A nanobody against a helical site on an ATP-binding protein

How does a binder cover a surface where oily side chains sit beside a charged one? Nonpolar groups gain from being buried, but a carboxylate gives up its water at a cost that hydrogen bonds must repay. That is the problem at this site on an ATP-binding protein from Streptomycetaceae.

The target, possibly a single domain, is: MSDPRCRCTCPGATVWVTGRPLADRLAAAYALAERLFAQARRVAVLDRYDDLCADAARLGVVAEVLARNGVVVIVPCAAEGLDAVRSRHEASGTRYVEVSVTGRKSPEESASAALGRLVTHD

The starting nanobody is: QVQLVESGGGLVQAGGSLRLSCAASGRISIPGSMGWFRQAPGKEREIVGAISVGGVNTYYADSVRGRVTISRDYAQNTVYLQMNSLKPEDTAVYYCAADRRRPLTVSVDPSDYDYWGQGTQVTVSS

Here is the predicted structure of the unmutated complex.
Amino acid sequence: MSDPRCRCTCPGATVWVTGRPLADRLAAAYALAERLFAQARRVAVLDRYDDLCADAARLGVVAEVLARNGVVVIVPCAAEGLDAVRSRHEASGTRYVEVSVTGRKSPEESASAALGRLVTHD
Amino acid sequence: QVQLVESGGGLVQAGGSLRLSCAASGRISIPGSMGWFRQAPGKEREIVGAISVGGVNTYYADSVRGRVTISRDYAQNTVYLQMNSLKPEDTAVYYCAADRRRPLTVSVDPSDYDYWGQGTQVTVSS
């Protein structure tokens, strides 16, 4: 959706959506994407349709590159070994937020938490 | 290739309930925004309701207002249409459809949907 009110030059970010189960990660990721898209943000979801996220480091590289270029990149990935992803974003000064779906009441709550984190990291 | 298969149709008495399912298969991670449509004999295909990929945007036609709910199960790659308080006028073949080009919004226009199921018959007797 194109919105003439916003040509959005806002900085990008990576939002890593962790936790179980897979269904909740995907729901939260797309709920967040829809809210950001409604705000005229450039958004991409790097979804994984499996319970394991076998190449988090590689996804982190792709996400950081997109985020550095003004995209809000959402990665629904139940991951171990996020240290490399965190370090890459820190080294490049690229915004990076993690949110877990575990123990939350709904995907909407997770999406709201992620949005709050994005605002406070500015 | 995306394949959509509806199920859950059948014969039910007026006032009853049915839950239709639309299972997506093929090499896809998310089928897209999903619509439920129906076509009664001699009539044009009409929207029943639609849901975006994230479920934030939904639409329900006035003719089913308050009687249907669309939901998604991401792990099963399935969309449901829960229908309550069924009326003989609800008798139709019900189709699910997917719009992968606009996953974050919904459309009431059948021409915006790229993939269609074969349909499941719902018959509501008085």
């Amino acid at each position: 959706m194109s919105d003439p009110r916003c040509r959005c030059t806002c900085p990008g970010a990576t939002v890593w959506v962790t936790g179980r189960p897979l269904a909740d990660r995907l729901a939260a990721a797309y709920a967040l994407a829809e809210r950001l898209f409604a705000q005229a943000r450039r958004v991409a979801v790097l979804d994984r349709y499996d319970d394991l996220c076998a190449d988090a480091a590689r996804l982190g590289v792709v996400a950081e590159v997109l985020a550095r270029n003004g995209v809000v990149v959402i990665v629904p990935c139940a991951a171990e070994g996020l240290d490399a992803v965190r370090s890459r974003h820190e080294a490049s000064g690229t915004r990076y937020v993690e949110v877990s779906v575990t123990g939350r009441k709904s995907p909407e709550e997770s999406a709201s938490a992620a949005l709050g984190r994005l605002v406070t990291h500015d | 290739q995306v394949q959509l298969v509806e199920s859950g149709g059948g014969l039910v008495q007026a006032g009853g309930s049915l839950r239709l399912s639309c299972a997506a298969s093929g090499r896809i991670s998310i089928p897209g925004s999903m619509g439920w449509f129906r076509q009664a004999p001699g009539k044009e295909r009409e929207i029943v309701g639609a849901i975006s990929v994230g479920g934030v945007n939904t639409y329900y036609a006035d003719s089913v207002r308050g009687r249907v709910t669309i939901s998604r199960d991401y792990a099963q790659n399935t969309v449901y249409l829960q229908m309550n308080s069924l009326k003989p006028e609800d008798t139709a073949v019900y189709y699910c459809a997917a719009d992968r080009r606009r996953p974050l919004t919904v459309s009431v226009d059948p021409s915006d949907y790229d993939y269609w199921g074969q349909g499941t018959q719902v018959t509501v007797s008085s």

Numbering runs sequentially along each chain and follows no antibody scheme. All structures and outcomes here come from prediction rather than measurement.

At the start, the binder's CDR1 loop meets target Tyr30, Asp47 and Tyr49, CDR2 gathers around target Glu34, and CDR3 reaches target Phe37.

Binder Ile30, in CDR1, rests against target Tyr30. Would Ile30Met be preferred over the starting design? No, the two are predicted to bind about equally, so the start remains the running best. Methionine still meets Tyr30, but the pose shifts: binder Asn57 gains a hydrogen bond to Glu34, binder Tyr74 reaches Tyr30, and binder Leu104 leaves target Ala33. The gains and losses may cancel.

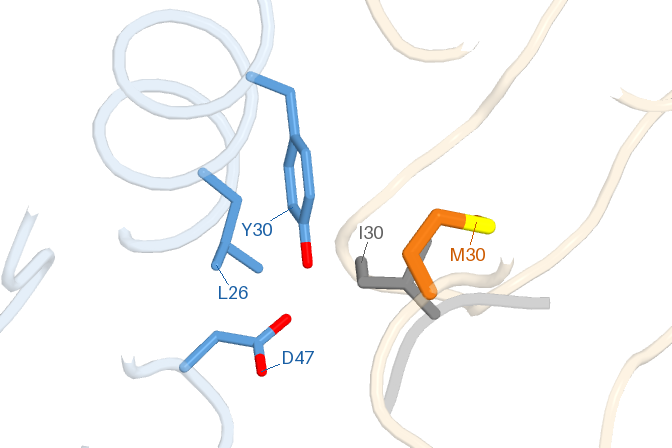
Ile30Met is shown with the old side chain gray, the new one orange, and target Leu26, Tyr30 and Asp47 blue. Each close-up shows one of several predicted models, with close polar atoms joined by dashes; the text follows the consensus of the predictions, so the two can differ.

Binder Ile28 grazes target Tyr49, while in CDR2 Ser52 hydrogen-bonds to Glu34 and Val53 leans on Tyr30. Would Ile28Leu, Ser52Ile and Val53Ala change binding? Yes, it is predicted to be far weaker, with no reliable pose. Losing the serine hydroxyl and trimming the valine could each contribute.

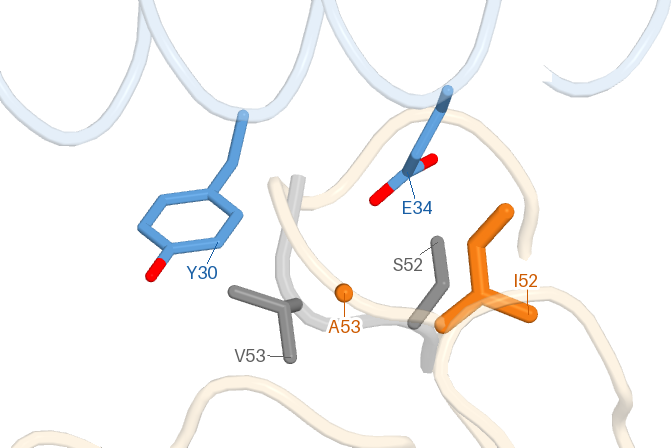
Val53Ala and Ser52Ile are overlaid on the earlier pose beside target Tyr30 and Glu34.

Binder Ser29 hydrogen-bonds to target Asp47 and lies against Tyr49. Is Ser29Asn worth adopting, along with Val53Lys at the Tyr30 contact? No, predicted binding declines, and the placement becomes uncertain. A charge may be unwelcome where valine covered a ring, though the swaps cannot be separated.

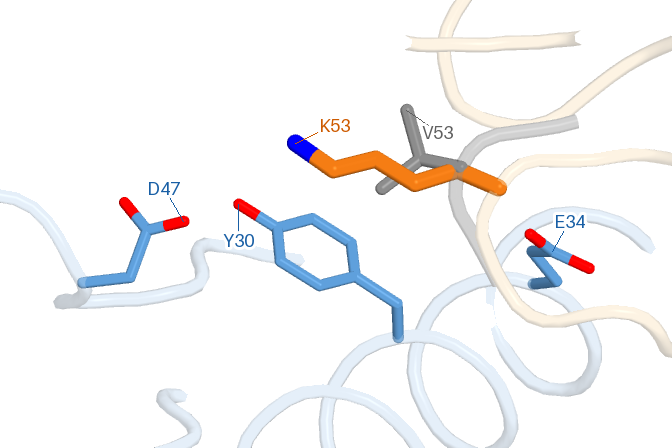
Val53Lys appears with target Tyr30, Glu34 and Asp47.

Would Ser29Thr, replacing that same serine, be preferred when paired with Thr105Ile, at a CDR3 residue that only brushes target Phe37? Yes, this design is predicted to bind better and becomes the running best. Ile105 settles against Phe37, while Thr29 gives up the serine's contacts and skims target Leu22 and Leu26. Better nonpolar cover of Phe37 is a plausible reason, but neither swap is tested alone.

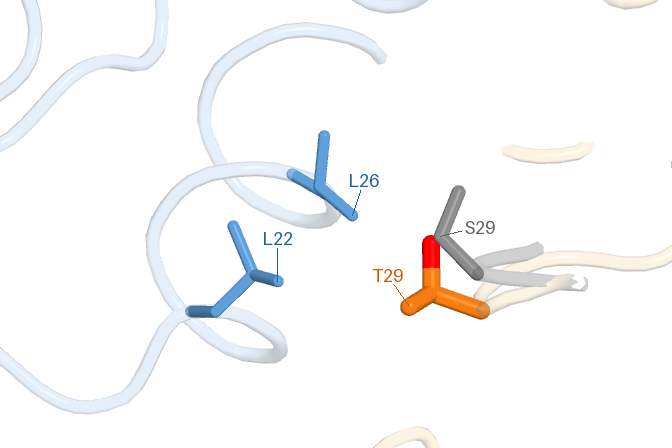
Ser29Thr is shown near target Leu22 and Leu26, with the old binder overlaid on the variant's pose.

Binder Ile30 now contacts target Leu26 and Tyr30, the Gly54 backbone bonds to Glu34, and Leu104 spans Tyr30, Ala33, Glu34 and Phe37. Would Ile30Trp, Gly54His and Leu104Val make a difference? Yes, modelled binding is much weaker, and no dependable pose emerges. Two residues grow and one shrinks, so both crowding and lost contact are possible.

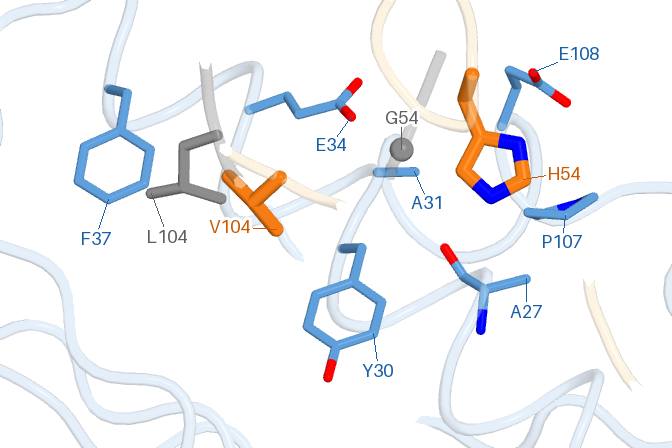
Leu104Val and Gly54His appear with target residues including Tyr30, Glu34 and Phe37.

In the running best, binder Val53 touches Tyr30 and bonds to Glu34 through its backbone, while Gly55 just reaches Glu34. Would Val53His and Gly55Tyr be worth keeping? No, predicted binding falls sharply. The new contacts are unknown, but two rings may be too bulky for a loop so close to the helix.

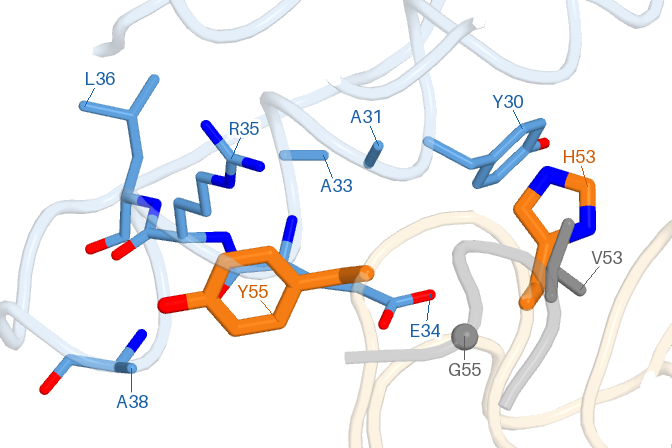
Val53His and Gly55Tyr are placed on the earlier pose near target Tyr30, Glu34 and Arg35.

Return to the binder's Gly54, bonded to Glu34, and Leu104, stretched between Tyr30 and Phe37. Would Gly54His with Leu104Ile beat the running best? No, it is predicted to fare far worse and cannot be placed reliably. Suspicion falls on the recurring histidine, although isoleucine and valine both branch near the backbone and might fit poorly at 104.

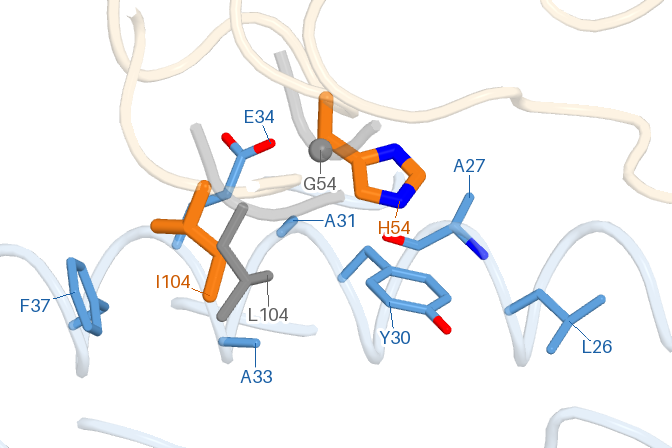
Gly54His and Leu104Ile are shown facing target Tyr30, Ala33, Glu34 and Phe37.

Binder Thr29 lightly touches Leu22 and Leu26, Val53 covers Tyr30, and Gly55 borders Glu34. Would Thr29Leu, Val53Tyr and Gly55Trp alter binding? Yes, the prediction is far weaker, without a settled pose. Again, rings at 53 and 55 may push CDR2 away from the glutamate.

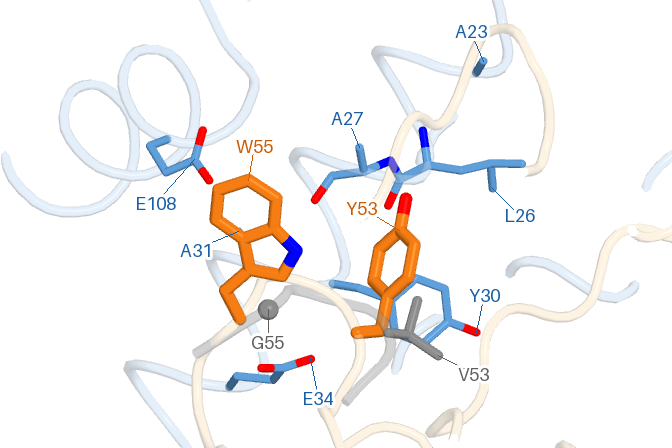
Val53Tyr and Gly55Trp are overlaid on the earlier pose near target Ala27, Tyr30 and Glu34.

What about side chains without rings? Would Ile30Leu, at the contact with Leu26 and Tyr30, be worth adopting with Gly54Met and Gly55Asn beside Glu34? No, computed binding drops steeply and the pose is unresolved. Glycine allows close approach and unusual backbone angles, and this turn may need either.

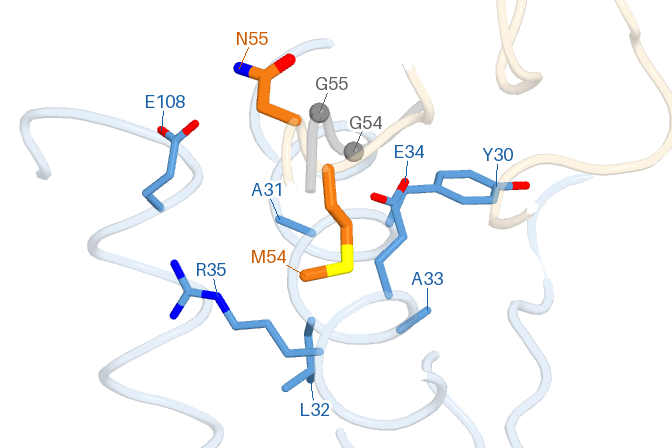
Gly54Met and Gly55Asn are set on the earlier pose by target Ala31, Glu34 and Arg35.

Binder Ser52 and Gly54 both hydrogen-bond to Glu34. Would Ser52Tyr with Gly54Trp be preferred? No, the running best is predicted to bind far better. The variant finds no convincing pose, perhaps because large aromatics leave the carboxylate no room among its partners.

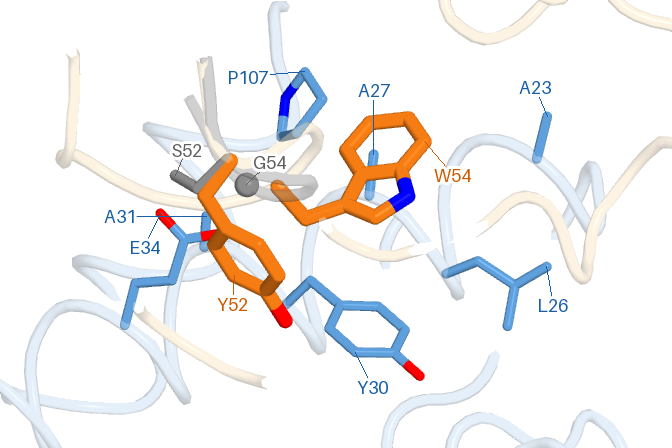
Gly54Trp and Ser52Tyr are laid onto the earlier pose near target Ala27, Tyr30 and Glu34.

Would Val53Leu alone, adding one carbon to the residue that meets Tyr30 and bonds to Glu34, change anything? Yes, predicted binding weakens. Leucine keeps the Tyr30 contact, but the backbone bond disappears and binder Ile105 loses Phe37. Even this modest reshaping seems to disturb how both loops sit.

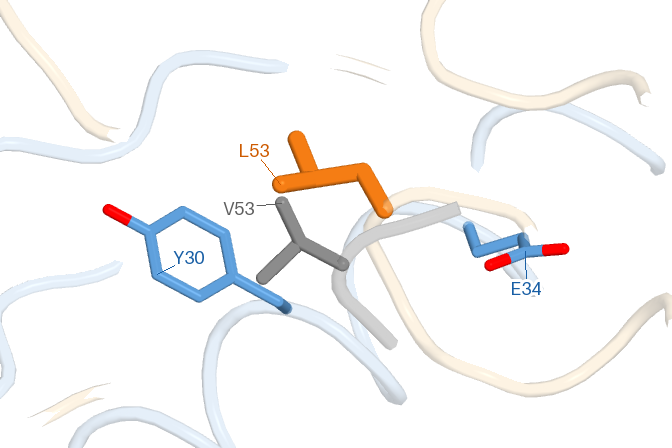
Val53Leu appears beside target Tyr30 and Glu34.

Binder Val56 lies on target Ala31 and Glu34 and bonds to the latter through its backbone. Is Val56Ile worth keeping with Val53Leu and Gly55Arg, its neighbours around Glu34? No, expected binding declines greatly, leaving no trustworthy pose. Arginine could pair with glutamate in principle, but the added bulk probably outweighs any attraction.

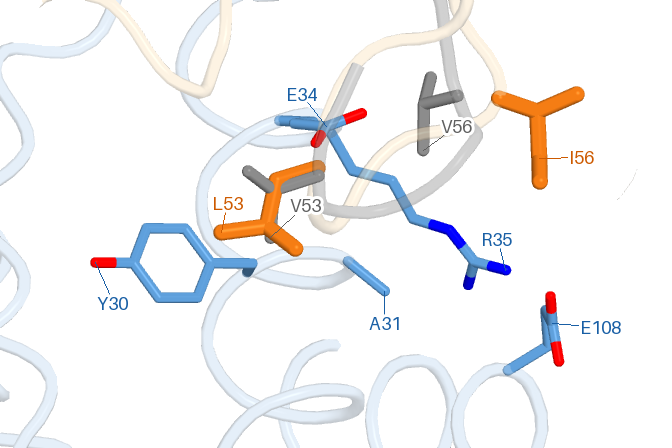
Val56Ile and Val53Leu are overlaid on the earlier pose by target Tyr30, Ala31 and Glu34.

Binder Thr29 still makes only glancing contact with Leu22 and Leu26. Would Thr29Pro be preferred? Yes, it is predicted to bind better and joins the running best. Proline rests on target Tyr49, although binder Ile30 loses Tyr30. Its ring offers nonpolar surface and may steady CDR1.

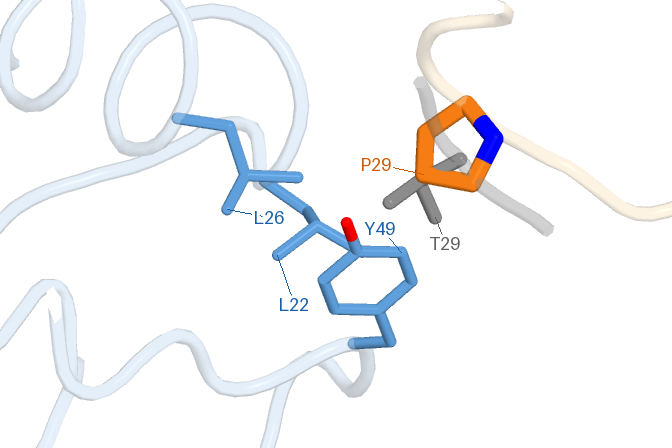
Thr29Pro is shown with target Leu22, Leu26 and Tyr49.

Binder Ser52 bonds to Glu34, and in CDR3 Arg102 has no lasting contact while Pro103 touches Tyr30. Would Ser52Thr, Arg102Phe and Pro103Arg change binding? Yes, it is predicted to strengthen, and all three carry forward. Thr52 keeps the hydrogen bond and also presses against Glu34, Phe102 covers Leu26 and Tyr30, and Arg103 merely grazes Glu34. The new aromatic contact is an appealing explanation, but the credit cannot be divided.

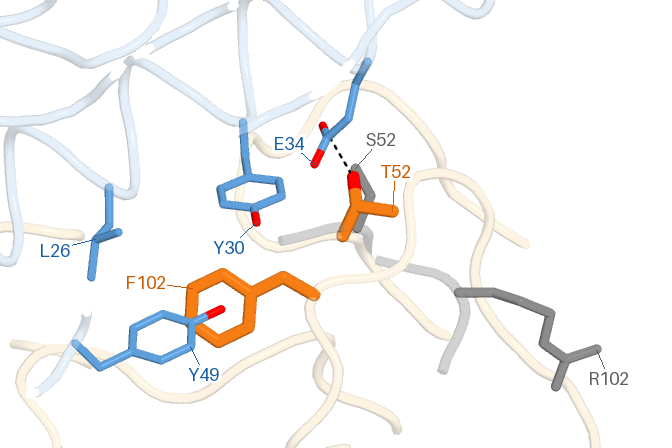
Ser52Thr and Arg102Phe appear with target Leu26, Tyr30, Glu34 and Tyr49.

Binder Ile30 rests on Leu26, and Gly54 retains its backbone bond to Glu34. Would Ile30Asp and Gly54Arg be worth adopting? No, predicted binding is far poorer, with no clear pose. A charge against leucine and a long side chain in the turn could each be costly.

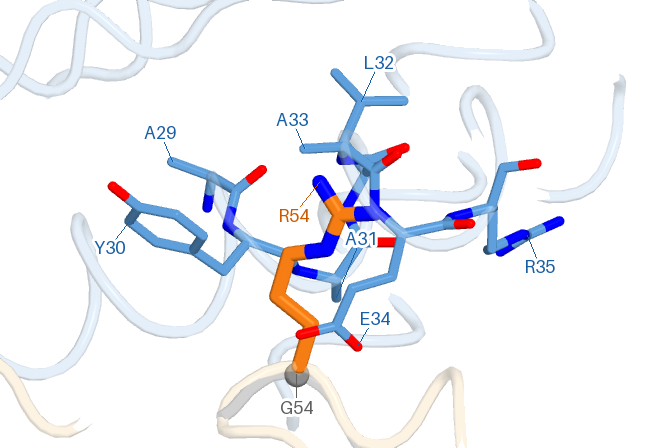
Gly54Arg is placed on the earlier pose near target Tyr30, Ala31 and Glu34.

The best design overall therefore carries Ser29Pro, Ser52Thr, Arg102Phe, Pro103Arg and Thr105Ile. It is predicted to bind far better than the start, and its interface is modelled with confidence.

Its sequence is: QVQLVESGGGLVQAGGSLRLSCAASGRIPIPGSMGWFRQAPGKEREIVGAITVGGVNTYYADSVRGRVTISRDYAQNTVYLQMNSLKPEDTAVYYCAADRRFRLIVSVDPSDYDYWGQGTQVTVSS

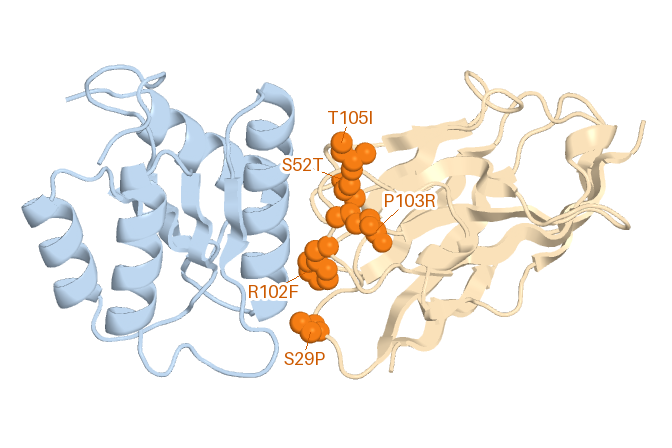
The final complex shows the target in pale blue and the binder in pale orange, with changed side chains as orange spheres.

So what does this target want? The predictions favor a compact CDR2 around target Glu34, with a small hydroxyl side chain at 52 and backbone hydrogen bonds from Gly54, Gly55 and Val56. Valine at 53, against Tyr30, does better than leucine. On either side they favor nonpolar cover. Binder Pro29 ends up on target Leu22, Ala23 and Leu26, Ile30 on Leu26, and Phe102 on Leu26 and Tyr30. Binder Leu104 and Ile105 share Phe37, while framework Tyr74 meets target Ala27 and Pro107.

Above all, the predictions discourage enlarging the CDR2 turn, whether with rings or with positive charges. Every design that replaces Gly54 or Gly55 fares far worse, though always alongside other swaps. The favored approach leaves that backbone free to meet the glutamate and adds hydrophobic contact from the neighbouring loops.